A binder for this site on a trimeric LpxA-like protein from Aspergillus has to grip a surface made of loops, where aromatic rings lie among charged side chains and exposed backbone. Covering a ring shields it from water, which is usually favorable, but covering a polar group costs energy unless the binder supplies a new partner for it.

The target sequence is: MDYGYNVKVGEGAFINFDCVIIDTCLVTIGARTLFGPKVNLYSGTHPLDPAVRKGLEGPESGKEIHIGEDCWLAGNVTVLPGVTIGKGAVIGAGSAVTKVRIHDGLPINCPGGHGC

The starting design, a minibinder of 93 residues, is: GKGMSKKKAKKVQAKVLKLAKKSFKDLKKYLKSLEALEDVAEAAEVGELSREVMMLLFSAMDEIAVEYAKAGDKKKLRNLRNAYRRIMKAAQQ

The predicted pose of the binder on its target:
């Protein structure tokens, strides 16, 4: 079931309060995955200056986000463009997930940091 | 919510608030029992948990989930997920 034009949400996945999903590129959320409150998924970035945005002639600035099934993204987790999170991952609160992650079931906790 | 009275659900809500005001650690400790998870889920299902209380529960359960995942305790993690889902489902109604 889709939550926006470019978001696909798997069966039994639950999006908590105050989550933000920027779907510049495709965002997929696997079955039974849980979000804590205030989880943010950014498949794209918007330039802060409108003039800079008008100067971008190529493809939209962004990369797809794919979150596997049975994941648990704790509150205030932020996922940046191009990130893939393997099934069963439990991502600790406040983490910033900035790299492609291919694994199953291992806890990841990067409170207040980058480079998860 | 299988038959939990509104009176009992209000007591569950008050207990969560009391524990959280005392310390977040005490709230987490309370939520590590299956009985507590059933109580909070049932209270949510009968409509007696405020958004403030549900947010406290989600925050505590998120931290417990990481602890159980690190410990490899699949049974406790599954029980926690089930209660979490029940509360979220209730919150969306």
């Amino acid at each position: 079931m889709d939550y926006g034009y470019n978001v696909k949400v798997g069966e039994g996945a639950f999006i908590n309060f105050d989550c933000v999903i920027i779907d510049t590129c495709l965002v997929t959320i696997g079955a039974r995955t849980l979000f804590g409150p205030k989880v943010n998924l950014y498949s794209g970035t918007h330039p802060l200056d409108p003039a800079v945005r008008k100067g971008l002639e190529g493809p939209e600035s962004g990369k797809e986000i794919h979150i596997g099934e049975d994941c648990w993204l704790a509150g205030n987790v932020t996922v940046l463009p191009g990130v893939t999170i393997g099934k069963g991952a439990v991502i600790g609160a406040g983490s910033a997930v900035t790299k492609v992650r291919i694994h199953d079931g291992l806890p990841i906790n990067c409170p207040g940091g980058h480079g998860c | 919510g299988k038959g939990m009275s509104k009176k009992k659900a209000k007591k569950v809500q008050a207990k969560v608030l009391k524990l959280a005001k005392k310390s977040f650690k005490d709230l987490k400790k309370y939520l590590k029992s299956l009985e507590a998870l059933e109580d909070v889920a049932e209270a949510a299902e009968v409509g007696e948990l405020s958004r403030e209380v549900m947010m406290l529960l989600f925050s505590a359960m998120d931290e417990i989930a990481v602890e159980y995942a690190k410990a490899g305790d699949k049974k406790k993690l599954r029980n926690l997920r089930n209660a979490y889902r029940r509360i979220m489902k209730a919150a969306q109604q």

All structures and effects described here come from computational prediction, and none is measured.

The binder meets the target with helices 4 and 5. Its Arg51, Met54, Met55 and Phe58 gather around target Phe17, while its Asp62, Ala65, Leu77, Leu80, Arg81 and Tyr84 surround target Trp72. The end of helix 5 covers target Phe14. Every swap is in the binder, and each mutant is built on and compared with the best design so far.

The first mutant is R51H/D62K, in helix 4. Binder Arg51 rests on target Phe17 and forms a salt bridge with Asp18, while binder Asp62 touches target Ala74 and hydrogen-bonds to Trp72 and the Gly75 backbone. The predicted effect of the pair is that binding gets much weaker. No reliable bound arrangement emerges. Lysine cannot accept hydrogen bonds as aspartate does, which may contribute, but the two swaps cannot be judged separately.

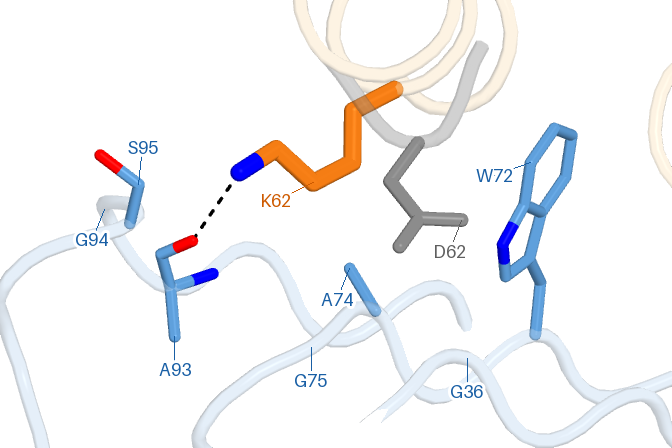
D62K is shown near target Trp72, Ala74 and Gly75, with the old side chain in gray, the new one in orange and target residues in blue. Throughout, dashed lines are the polar contacts of just the one model drawn; the description keeps to bonds found in a majority of the models.

R51D reverses the charge of the arginine that meets target Phe17 and Asp18. According to the prediction, it makes the binder far worse at holding the target. Asp51 finds no lasting contact, although binder Arg81 gains a hydrogen bond to the backbone of target Cys71. A short acid probably cannot cover the ring and may be repelled by Asp18.

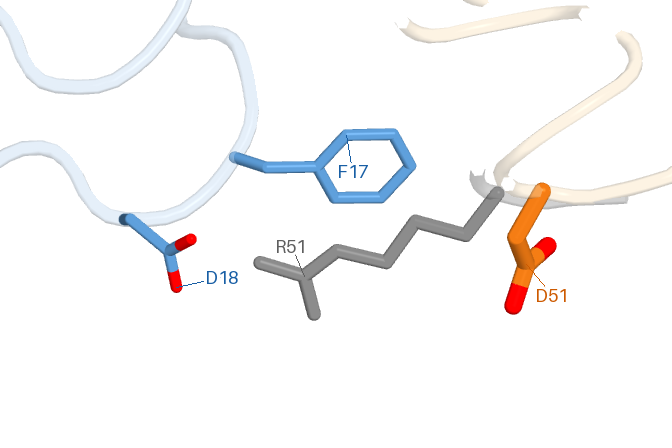
R51D is shown with target Phe17 and Asp18.

D62S/L77I alters two neighbors of target Trp72: the aspartate that bonds to it and to the Gly75 backbone, and a helix 5 leucine that lies against it. Once these swaps are made, the predicted interaction is severely undermined. Ser62 keeps the bond to Trp72 but loses the one to Gly75, and Ile77 only grazes the ring. Either loss could matter, since serine has less reach than aspartate and isoleucine branches closer to the backbone than leucine.

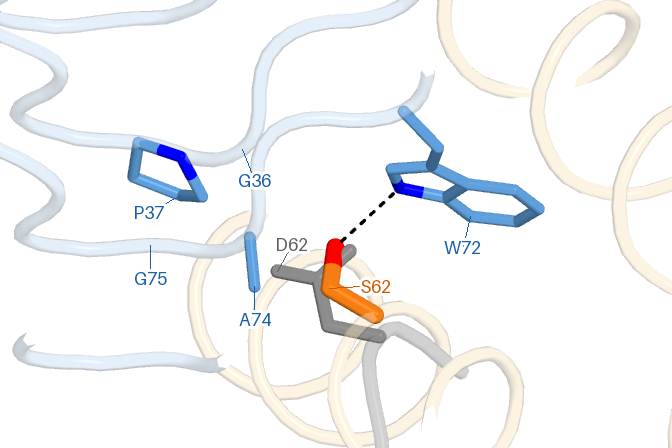
D62S is shown with target Trp72, Ala74 and Gly75.

L80W enlarges another helix 5 leucine that touches target Trp72. The predicted effect is much weaker binding. The binder can no longer be placed with confidence, perhaps because a second tryptophan does not fit in this closely surrounded spot.

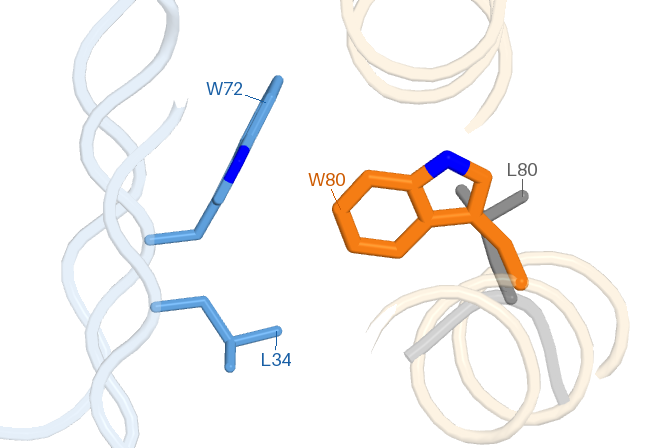
L80W is shown beside target Leu34 and Trp72.

F58N/R81E changes both helices. Binder Phe58 lies against target Asn16, Phe17 and Pro37. Binder Arg81 touches target Leu34 and Trp72, hydrogen-bonds to the backbones of Arg32 and Asp70, and forms a salt bridge with Asp70. According to the prediction, this mutant is about as good at holding the target, and it is not kept. Asn58 retains only target Pro37, Glu81 retains only target Leu34, and binder Arg51 loses both its partners. The contacts do not explain why so much loss is tolerated.

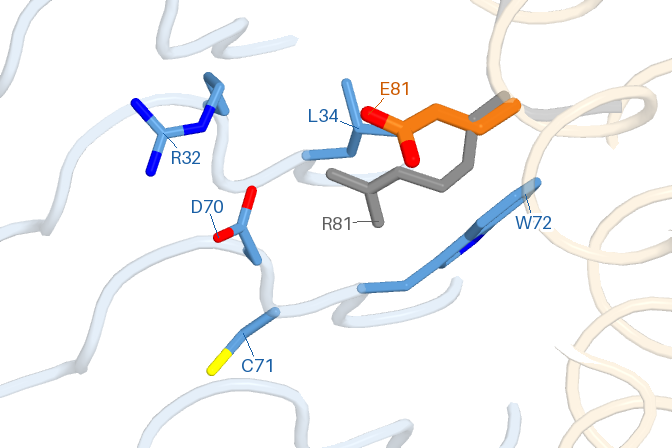
R81E is shown with target Arg32, Leu34, Asp70 and Trp72.

D39K/R81M replaces a helix 3 aspartate that has no stable target contact, along with the arginine that bonds to target Arg32 and Asp70. Once both are made, the modelled interaction is greatly weakened. Lys39 also stays out of contact, and Met81 touches target Leu34 and Trp72 without any polar bonds. It is tempting to blame those missing bonds, but the previous mutant lacks them too, and an effect of the charge reversal at 39 cannot be excluded.

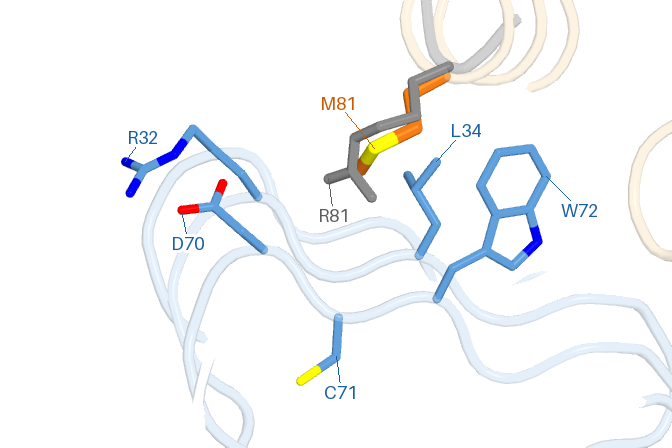
R81M is shown among target Arg32, Leu34, Asp70 and Trp72.

L77K puts a charged side chain in place of a leucine resting on target Trp72. Binding is expected to get weaker. Lys77 touches target Val90 instead, and binder Ala91 picks up target Phe17. These gains apparently do not repay the lost cover on Trp72, a reading that also fits the earlier mutant carrying isoleucine here.

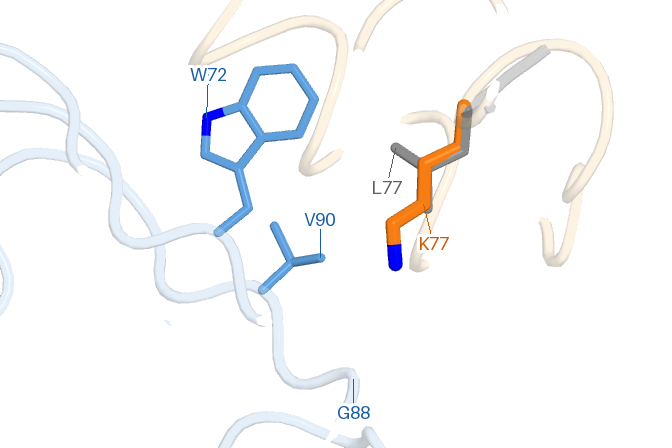
L77K is shown with target Trp72, Gly88 and Val90.

F58L trades the ring that meets target Asn16, Phe17 and Pro37 for a smaller hydrophobic group. The prediction is that the binder becomes far worse at holding the target. Leu58 merely brushes target Asn16, binder Arg51 loses its contacts, and binder Tyr84 loses its hydrogen bond to Asn16. The ring may help seat its neighbors, although F58N/R81E shows that it is not needed in every context.

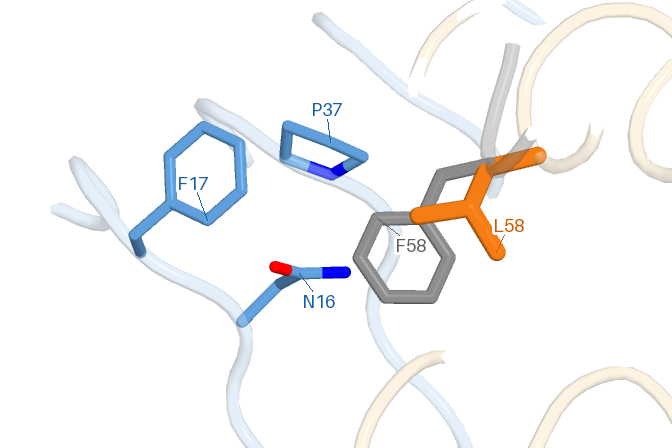
F58L is shown with target Asn16, Phe17 and Pro37.

D62K/K70H replaces the aspartate bonded to target Trp72 and Gly75, together with a helix 4 lysine that touches target Pro107. With these swaps, the computed interaction is badly undermined, and no trustworthy complex is obtained. Both mutants containing Lys62 behave this way, which suggests that a long, positive side chain suits the spot poorly, though D62K is never tested alone.

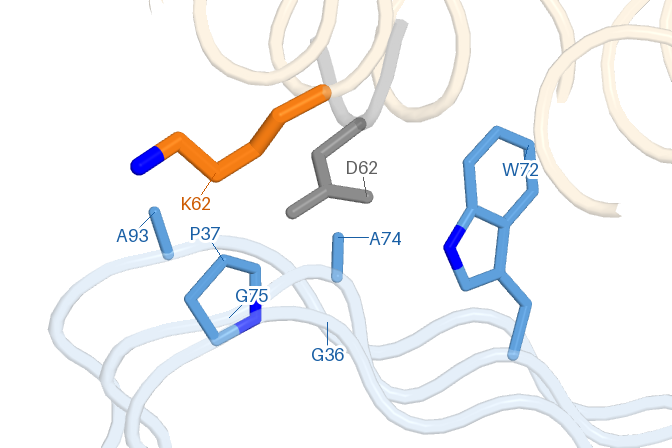
D62K is shown with target Pro37, Trp72, Ala74 and Gly75.

K70E reverses the charge of that same lysine beside target Pro107. The computed effect is that binding gets neither stronger nor weaker, so the starting design stays. Glu70 makes no persistent contact, which implies that the original touch on the proline contributes little.

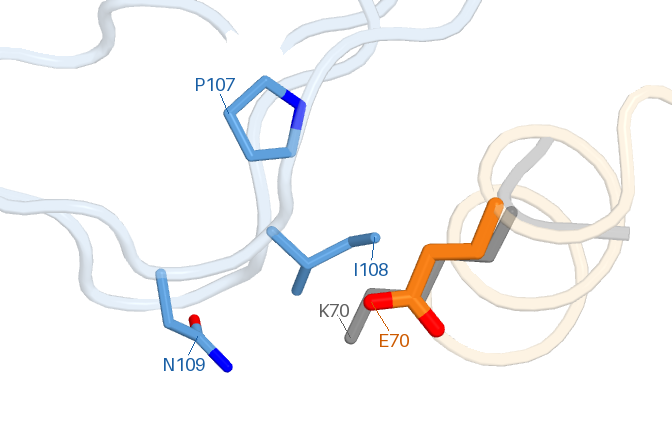
K70E is shown near target Pro107, Ile108 and Asn109.

A65W puts a large ring on helix 4, where a single methyl group meets target Trp72. According to the prediction, the binder becomes much worse at holding the target. There is no dependable bound structure to inspect, but crowding is a plausible cause: an alanine at an interface often marks a place where the two chains approach closely.

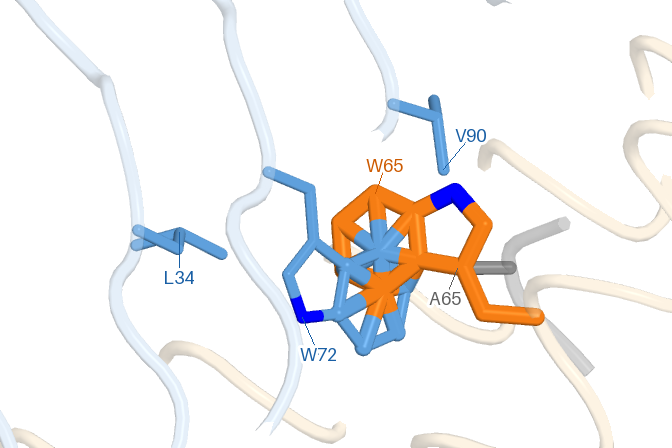
A65W is shown with target Leu34, Trp72 and Val90.

M55E introduces an acid in place of a helix 4 methionine lying on target Phe17 and Pro37. Once it is made, the predicted interaction is strengthened, and this mutant becomes the best design so far. Glu55 keeps Phe17, gives up Pro37 and sits near the like charge of target Asp18. Binder Arg81 gains a bond to the backbone of target Cys71, while binder Arg85 lets go of target Arg32. These contacts offer no clear explanation, since neighboring acids normally repel and the Cys71 bond also appears in mutants that fare poorly.

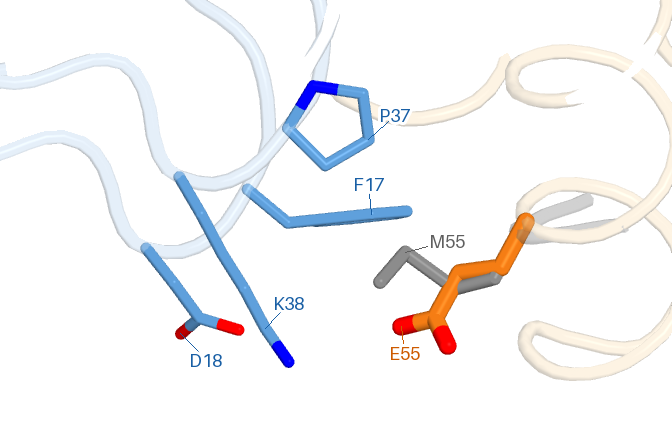
M55E is shown with target Phe17, Asp18, Pro37 and Lys38.

With Glu55 carried forward, R51L removes the charge from the residue that covers target Phe17 and pairs with Asp18. The predicted effect is weaker binding. Leu51 still touches Phe17 but cannot form the salt bridge, and binder Glu55 and Lys89 slip off target Phe17 and Phe14, respectively. Hydrophobic contact alone seems an incomplete substitute for arginine.

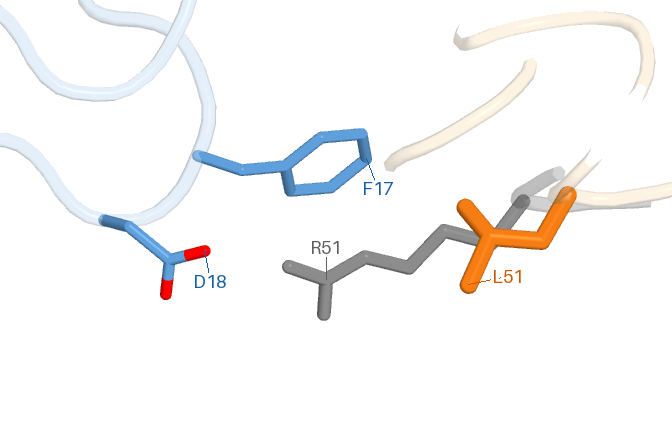
R51L is shown beside target Phe17 and Asp18.

R51E exchanges the same arginine, with its contacts to target Phe17 and Asp18, for an acid longer than aspartate. According to the prediction, it makes the binder worse at holding the target. Glu51 holds neither partner steadily. Together, the swaps at this position suggest a preference for both reach and positive charge.

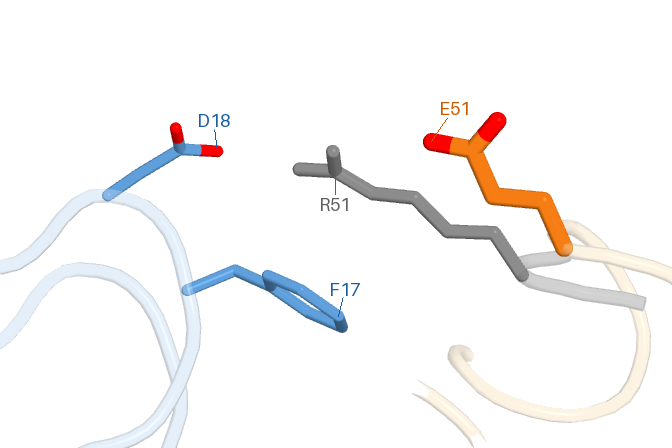
R51E is shown with target Phe17 and Asp18.

L80F/R81H changes adjacent residues of helix 5. Binder Leu80 touches target Trp72, while binder Arg81 now bonds to the backbones of target Arg32, Asp70 and Cys71 and lies against Leu34, Asp70 and Trp72. Once the pair is introduced, the modelled interaction is strongly undermined. Phe80 still meets Trp72, but His81 keeps only Leu34. Added bulk at 80, lost bonds at 81, or both may be responsible.

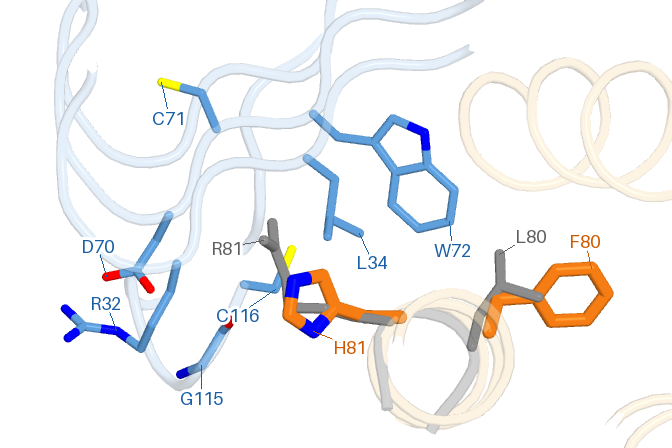
L80F and R81H are shown with target Arg32, Leu34, Asp70, Cys71 and Trp72.

V66I/K89L alters a helix 4 valine that only skims target Val90 and Gly92, and a helix 5 lysine that rests on target Phe14. The expected effect is that binding gets stronger, and both swaps join M55E in the best design so far. Ile66 settles against target Val90, Gly92, Pro107 and Asn109, while Leu89 keeps the contact with Phe14. One extra carbon may fill a gap at 66, and leucine may be a better neighbor for an aromatic ring, but neither swap can be credited alone.

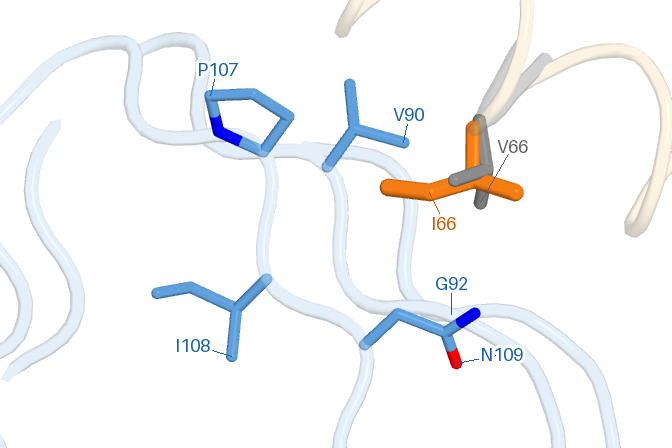
V66I is shown with target Val90, Gly92, Pro107 and Asn109.

F58S puts a small polar group in place of the ring that meets target Asn16, Phe17 and Pro37. The binder is predicted to become worse at holding the target. Ser58 scarcely reaches Pro37, and binder Ile66 loses target Pro107. Binder Met61 gains contact with target Trp72 and binder Tyr84 bonds to target Asn16, but these apparently do not make up for the ring.

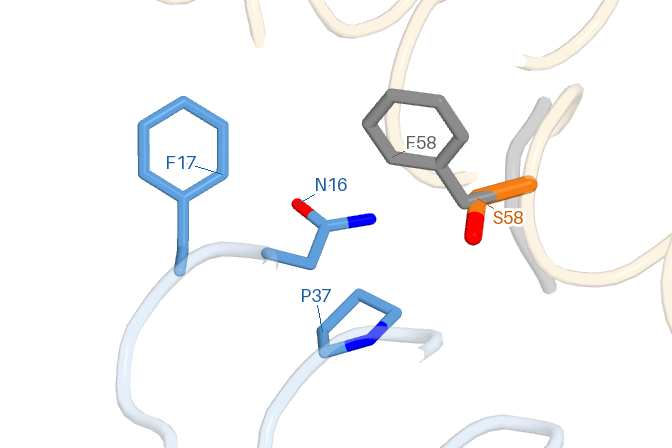
F58S is shown with target Asn16, Phe17 and Pro37.

The best design overall is M55E/V66I/K89L, which has a confidently modelled interface and is predicted to bind better than the starting design.

Its sequence is: GKGMSKKKAKKVQAKVLKLAKKSFKDLKKYLKSLEALEDVAEAAEVGELSREVMELLFSAMDEIAIEYAKAGDKKKLRNLRNAYRRIMLAAQQ

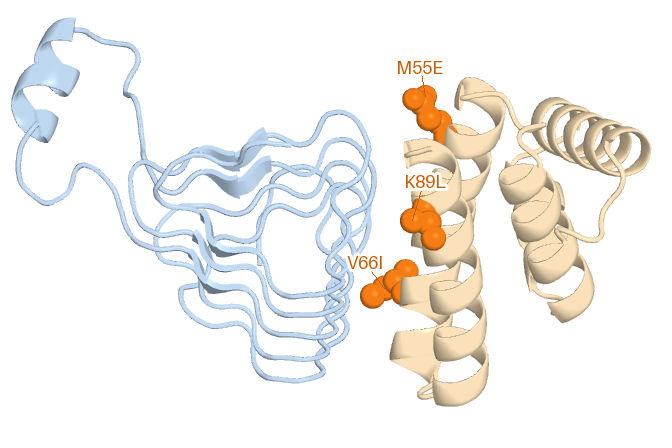
The final complex is shown with the target in pale blue, the binder in pale orange and the side chains changed by M55E/V66I/K89L as orange spheres.

For this target, the predictions favor a binder that covers Phe14, Phe17 and Trp72 with closely fitted side chains. Around target Trp72, they favor a small Ala65, leucines at binder positions 77 and 80, and Asp62, which bonds to both the tryptophan and the Gly75 backbone. Beside target Phe17 and Asp18, they favor the binder's long, positive Arg51, aromatic Phe58 and, for unclear reasons, Glu55. Arginine remains the safest choice at binder position 81, although the neutral result for F58N/R81E leaves its importance uncertain. Hydrophobic binder Ile66 and Leu89 are favored as a pair, facing target Val90 and Phe14, while binder position 70 accepts either charge.

The predictions argue against tryptophan at binder positions 65 and 80, lysine at 77, an acid or leucine at 51, and leucine or serine at 58. Replacing binder Asp62 also looks costly, though that evidence comes entirely from paired swaps.